# Editing a minibinder against UPF0235 protein HN693_03330

The target is UPF0235 protein HN693_03330 from Micrococcales.

Target sequence: MKIKVHVKPGARGPESLELTEDGIYVVKIKAKPVDGAANQAVIKFIAAEFGVKANRVRITSGFTSRIKYLEIDTEI

Starting binder: SEKELEAAKEIVRKRLAARMVEIAKEEKLSGEQEELARAFMKEAKSDKDIKALGMSKQDITKAHIEFLKRWDAAQNQ

Backbone model:
């Protein structure tokens, strides 16, 4: 399945996932907005929230953008 | 206890997710993320158990994740 997320890196508080009424997942992560670190943190956090291994989550677009599209293999 | 509260929240999450799959089928929703999210939030806002258990936005988001997983499975049959 595919989802769109809005990433807020450098969070000082707990990492979190929230669905907005517009259908965007807002992801707050502690990782700083440095290339690769934020992307890996997003993948790991989303995988945990969806109850899947990290290798089932990949970014399909928005690699350098705070708006990212992810593909998640949940089952089958 | 904290374990009992989390178990009650999980029951509500699964019930709402199952209900939302039925609503999405009945209303023939396209499956676009924004459409599914709006339909879900409408049902969640009126859910008395969500209020009674003091479920946070994160708790409600977990219920939407369960809905999406069930919906994706139903589309892949």
């Amino acid at each position: 399945m595919k989802i769109k997320v809005h990433v807020k890196p450098g969070a000082r508080g707990p990492e979190s996932l929230e669905l907005t009424e517009d259908g965007i997942y807002v992801v707050k992560i502690k990782a700083k907005p440095v290339d690769g670190a934020a992307n890996q943190a997003v993948i790991k956090f989303i995988a945990a929230e969806f109850g899947v291994k990290a290798n089932r989550v990949r970014i399909t677009s928005g690699f350098t953008s705070r708006i990212k599209y992810l593909e998640i293999d949940t089952e089958i | 206890s904290e374990k009992e509260l989390e178990a009650a929240k999980e029951i509500v999450r699964k019930r709402l997710a199952a209900r939302m799959v039925e609503i999405a089928k009945e209303e023939k929703l396209s499956g676009e993320q924004e459409e599914l999210a709006r339909a879900f939030m409408k049902e969640a806002k009126s859910d008395k158990d969500i209020k009674a258990l003091g479920m946070s936005k994160q708790d409600i988001t977990k219920a939407h994740i369960e809905f999406l997983k069930r919906w994706d499975a139903a589309q892949n049959q």

Every structure and every effect on binding below is a computational prediction, not a measurement.

## Q33->M + R38->H + K45->Q

In this mutant, predicted recognition of the target is about equal to that of the parent sequence. All three edits lie on the binder's second helix. M33 still touches target I3 but gives up glutamine's hydrogen bonds to the backbone of target K4 and G23. Q45 loses the salt bridge to target E21, which position 38 only grazes either way. These polar links seem dispensable here, so the parent sequence stays.

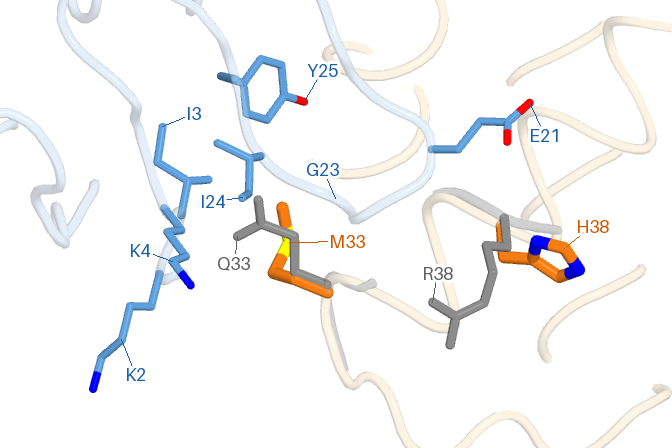
Q33->M and R38->H near target I3, K4, E21 and G23, with old side chains gray, new ones orange and target residues blue. The close-ups each come from a single predicted structure, whose polar contacts are dashed; the text counts only contacts that most of the models share.

## T61->D + I65->T

Carrying these edits, the modelled complex appears far less stable than the parent's, with no reliable pose. On the parent's fourth helix, T61 lies against target L17, E18, L19 and Y25 and hydrogen-bonds to the L19 backbone, while I65 covers target Y25, E49 and F50. An acid beside target E18 and a smaller, polar residue on the aromatic patch could both hurt.

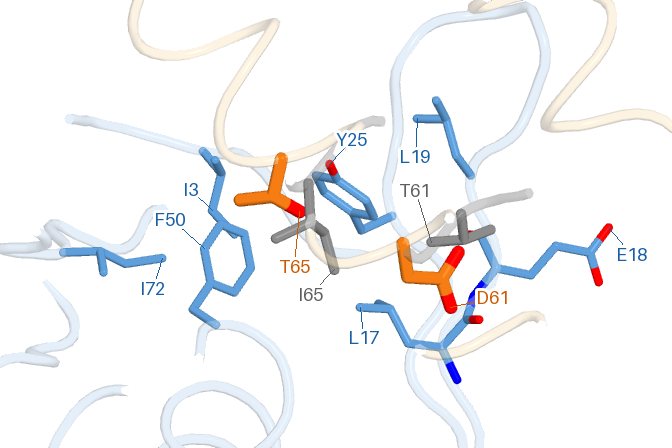
T61->D and I65->T, overlaid on the parent's pose, near target L17, E18, L19, Y25 and F50.

## E34->H + K69->P + D72->V

The predicted consequence for complex formation is a large loss, and the binder finds no convincing placement. The edits remove E34's salt bridge to target K4 and change the residues meeting target F50 and M1. Proline also lacks the backbone NH that a helix needs, so P69 may distort the fourth helix.

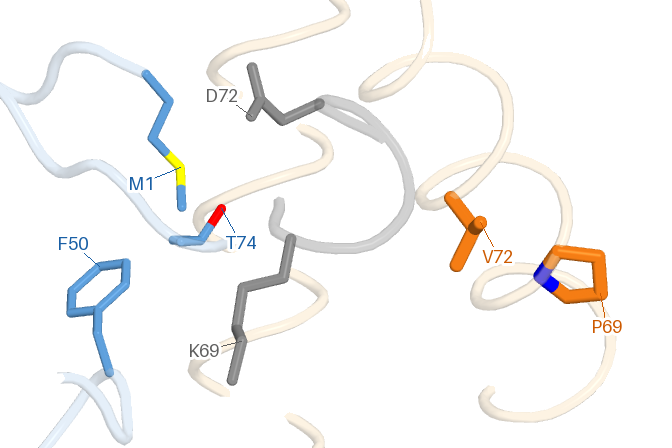
K69->P and D72->V, overlaid on the parent's pose, near target M1, F50 and T74.

## K57->L + H64->D

With these edits in place, the target is predicted to be engaged far worse, in no dependable arrangement. Leucine cannot replace K57's salt bridge to target E18. The parent's H64 rests on target L19 and hydrogen-bonds to target Y25, and a short, charged aspartate probably suits that greasy spot poorly.

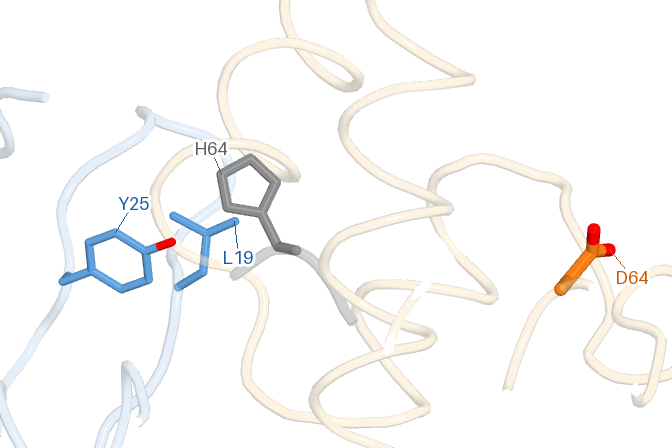
H64->D, overlaid on the parent's pose, near target L19 and Y25.

## A37->Y + Q58->L

Predicted recognition is far poorer than in the parent sequence, and the pose is uncertain. Binder A37 sits against target L19, while Q58 only skims target S16, L17 and E18. Crowding by the large tyrosine is a plausible cause, though the edits are not tested separately.

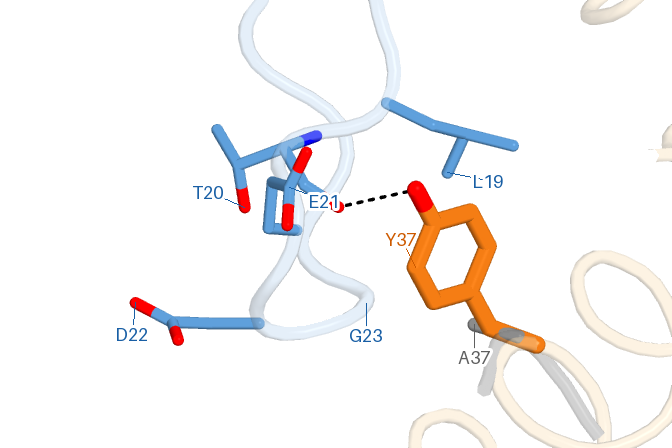
A37->Y beside the target stretch from L19 to G23.

## L68->R + K69->H

The computed complex appears much less stable, with no trustworthy geometry. In the parent, L68 leans on target Y25 and K69 hydrogen-bonds to the backbone of target F50. Arginine may bring charge into a poorly hydrated spot, and the shorter histidine may not reach that backbone.

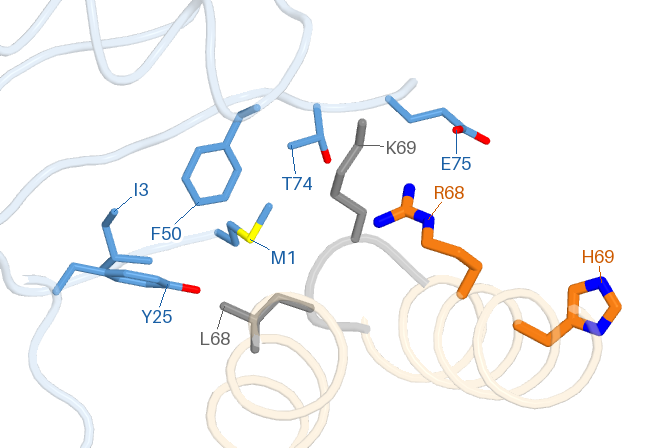
L68->R and K69->H, overlaid on the parent's pose, near target M1, Y25 and F50.

## Q33->I + I65->T

The prediction is a large loss in complex formation, without a credible pose. I33 cannot make glutamine's hydrogen bonds, but neither could M33, which was tolerated. Suspicion therefore leans toward T65, which again offers less nonpolar surface to target Y25 and F50.

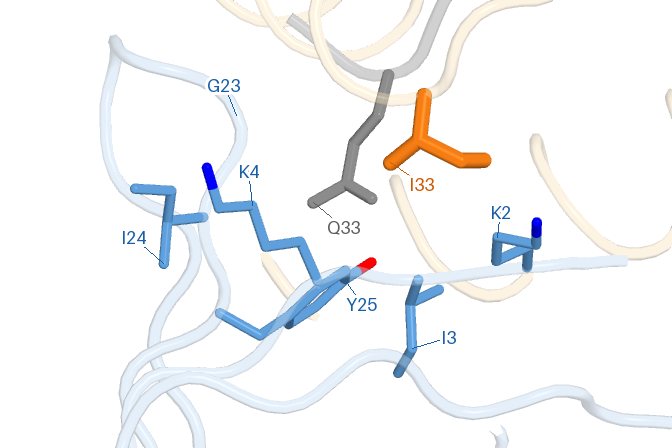
Q33->I near target I3, K4, G23 and Y25.

## A37->R + T61->V

The target is expected to be engaged far worse than by the parent sequence. R37 reaches beyond target L19 to Y25 and G23, hydrogen-bonding to the G23 backbone, while binder Q33 trades that bond for one to target K2. V61 has threonine's shape without its hydroxyl, and loses both the hydrogen bond to target L19 and the contact with Y25. The new contacts apparently cannot offset that loss, the bulk at 37, or both.

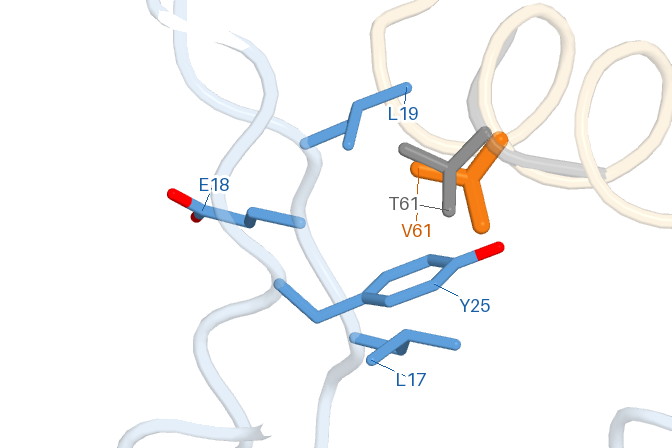
T61->V against target L17, E18, L19 and Y25.

## K45->Q + I65->M + D72->N

In this mutant, predicted recognition is poorer. M65 keeps target E49 and F50 but swaps Y25 for L17. Q45 drops the salt bridge to target E21, N72 still touches target M1, and binder Q33 loses its bond to target G23. Since Q45 was tolerated earlier, altered packing at 65 or the lost charge at 72 seems more likely responsible.

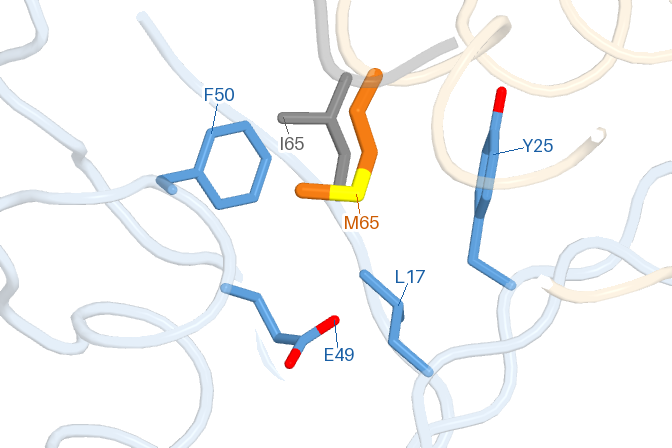
I65->M among target L17, Y25, E49 and F50.

## Q33->I + I50->A + K57->D

The modelled complex appears less stable than the parent's. D57 puts a negative charge beside target E18, turning a salt bridge into likely repulsion. I33 touches target K2 and I3 but makes no hydrogen bonds. Position 50, on the binder's third helix, has no lasting target contact, so any effect there is probably indirect.

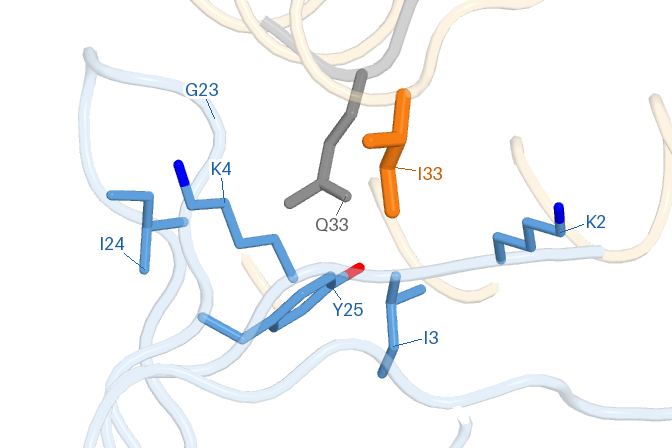
Q33->I beside target K2, I3, K4 and G23.

## Q33->H + A37->S

The predicted consequence for complex formation is a gain. H33 gives up glutamine's backbone hydrogen bonds but lays its ring against target I3, K4 and Y25. S37 stays small and touches target G23 instead of L19, while binder L68 picks up target F50. A snugger fit may explain the gain, though neither edit can be credited alone. This mutant becomes the parent sequence.

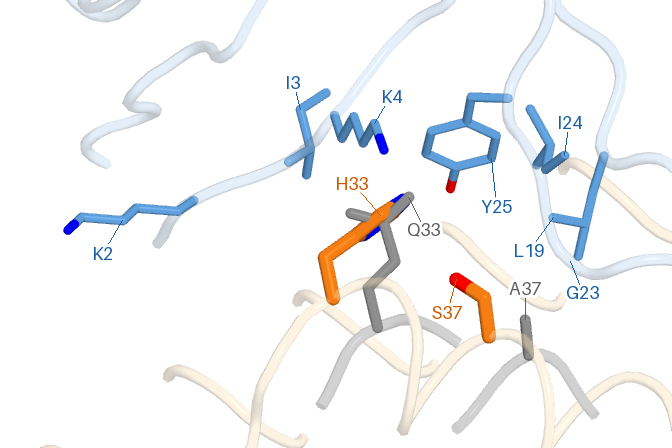
Q33->H and A37->S near target I3, K4, L19, G23 and Y25.

## R38->H + K57->R + I65->L

With these edits, the target is predicted to be engaged far worse than by the new parent. R57 still meets target E18, and H38 loses only a glancing contact. L65, however, retains just F50 of the target's L17, E49 and F50. Binder L68 also leaves target F50, and K45 leaves target E21. Side-chain shape at 65 may matter as much as hydrophobicity.

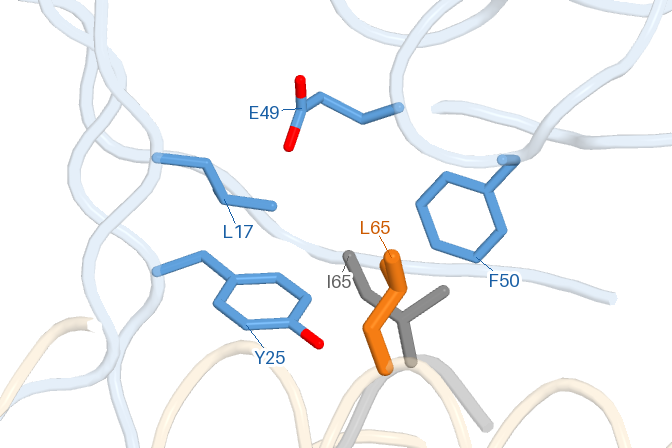
I65->L near target L17, Y25, E49 and F50.

## E34->L + F40->L

Predicted recognition is far poorer. L34 abandons the salt bridge to target K4 and touches target D22 instead, while L40 no longer reaches target L19 as phenylalanine did. Neighboring binder residues S37 and K45 lose contacts too. T61 and I65 gain target Y25, but that seems not to compensate for a looser second helix.

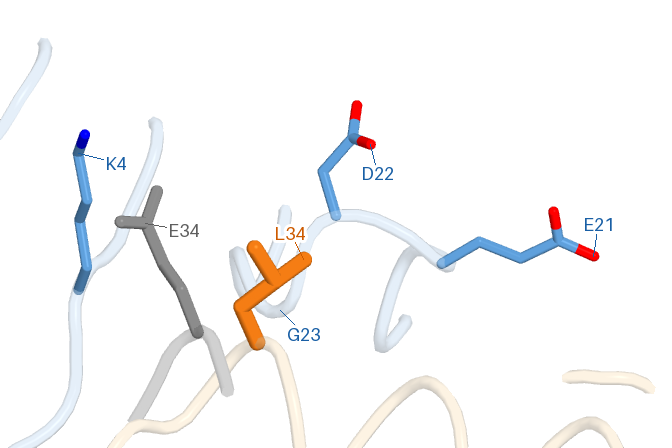
E34->L near target K4, E21, D22 and G23.

## S1->G + H64->F

The computed complex appears less stable. Binder position 1 makes no lasting target contact, which points toward position 64. F64 still covers target L19 and Y25 but cannot hydrogen-bond to Y25. Binder H33 takes up that bond, while E34 loses its salt bridge to target K4 and F40 leaves target L19.

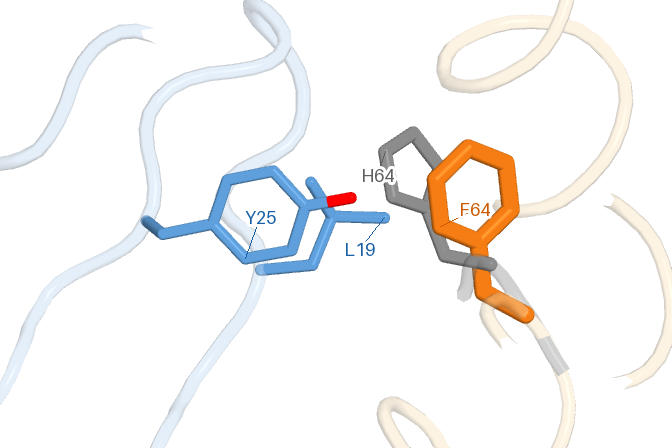
H64->F against target L19 and Y25.

## R38->M + K69->W + D72->E

For complex formation, the prediction is a gain. W69 keeps the hydrogen bond to the backbone of target F50, probably through its indole NH, and spreads its rings over target M1, V52 and T74. E72 keeps the contact with M1 and the hydrogen bond to T74, now also packing against T74. M38 settles onto target D22. The added buried surface is a likely benefit, though the edits are not separated. All three carry forward into the parent sequence.

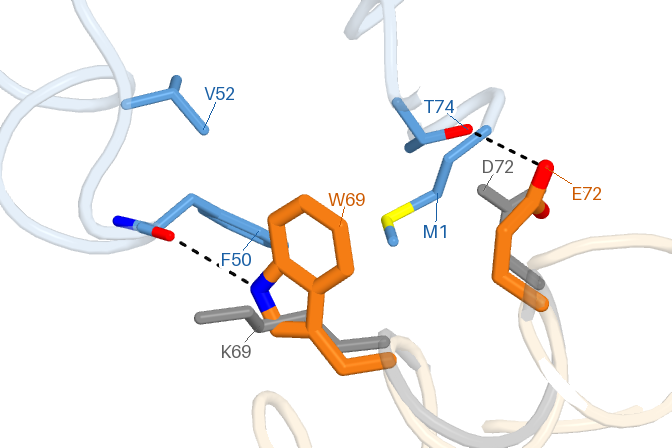
K69->W and D72->E near target M1, F50, V52 and T74.

## F40->W + K57->N + T61->N

The target is expected to be engaged far worse than by this parent. Both asparagines hydrogen-bond to the backbone of target L17, at the expense of K57's salt bridge to target E18 and T61's bond to target L19. W40, though larger, hardly reaches L19. Binder K45 gains a salt bridge to target E21, apparently too little to make up the difference.

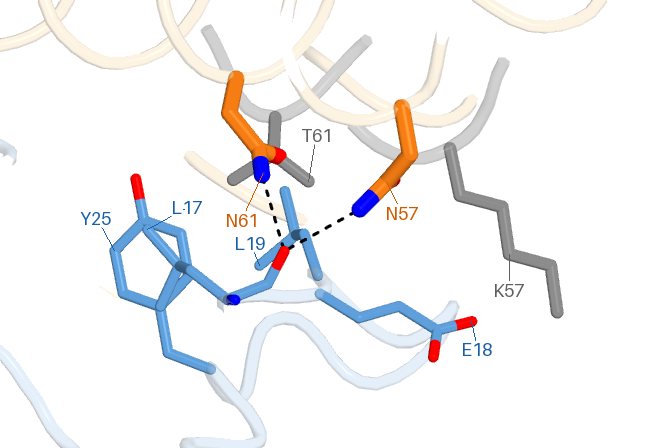
T61->N and K57->N near target L17, E18, L19 and Y25.

## M41->Y + H64->F

Predicted recognition is poorer than in the parent sequence. Y41 extends from target L19 to T20 and E21 and hydrogen-bonds to the L19 backbone. Yet F64 again loses the bond to target Y25, and binder H33 and E34 both let go of target K4. Both F64 mutants break the K4 salt bridge, suggesting that this edit shifts the wider interface.

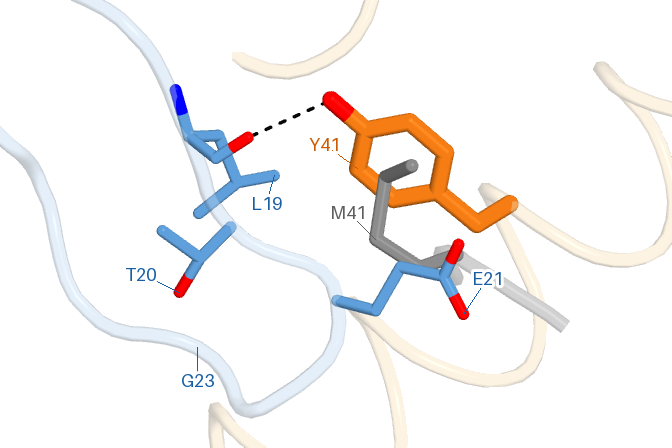
M41->Y along target L19, T20, E21 and G23.

## The resulting design

The best design carries Q33->H + A37->S + R38->M + K69->W + D72->E. It is predicted to bind better than the starting binder, with a confidently modelled interface.

Final sequence: SEKELEAAKEIVRKRLAARMVEIAKEEKLSGEHEELSMAFMKEAKSDKDIKALGMSKQDITKAHIEFLWRWEAAQNQ

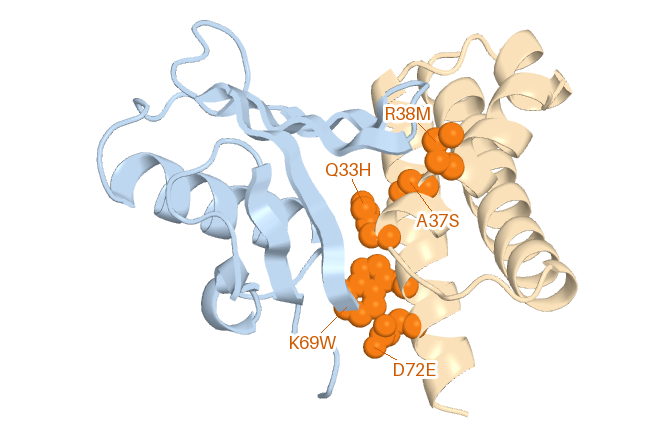
The whole final complex, with the target pale blue, the binder pale orange and the changed side chains as orange spheres.

## What this target wants

The predictions favor a binder whose second and fourth helices cover target L19, Y25 and F50, with polar anchors around them. Because edits came in groups, each preference is an inference.

On the fourth helix, they favor K57 opposite target E18, threonine's hydroxyl at 61 for the target L19 backbone, and a ring that can hydrogen-bond to target Y25, as H64 does. Hydrophobic I65 and L68 cover target F50, while W69 and E72 extend the interface over target M1 and T74.

On the second helix, they favor H33 against target I3, K4 and Y25, an acid at 34 for target K4, a small residue at 37, and F40 and M41 on target L19. M38 fits beside target D22, and the charge at 45 seems optional.

The predictions argue against acids at 57, 61 or 64, bulk at 37, charge at 68 and proline within the helix. Even conservative swaps, such as valine at 61, leucine at 65 or phenylalanine at 64, appear only in mutants predicted to bind less well.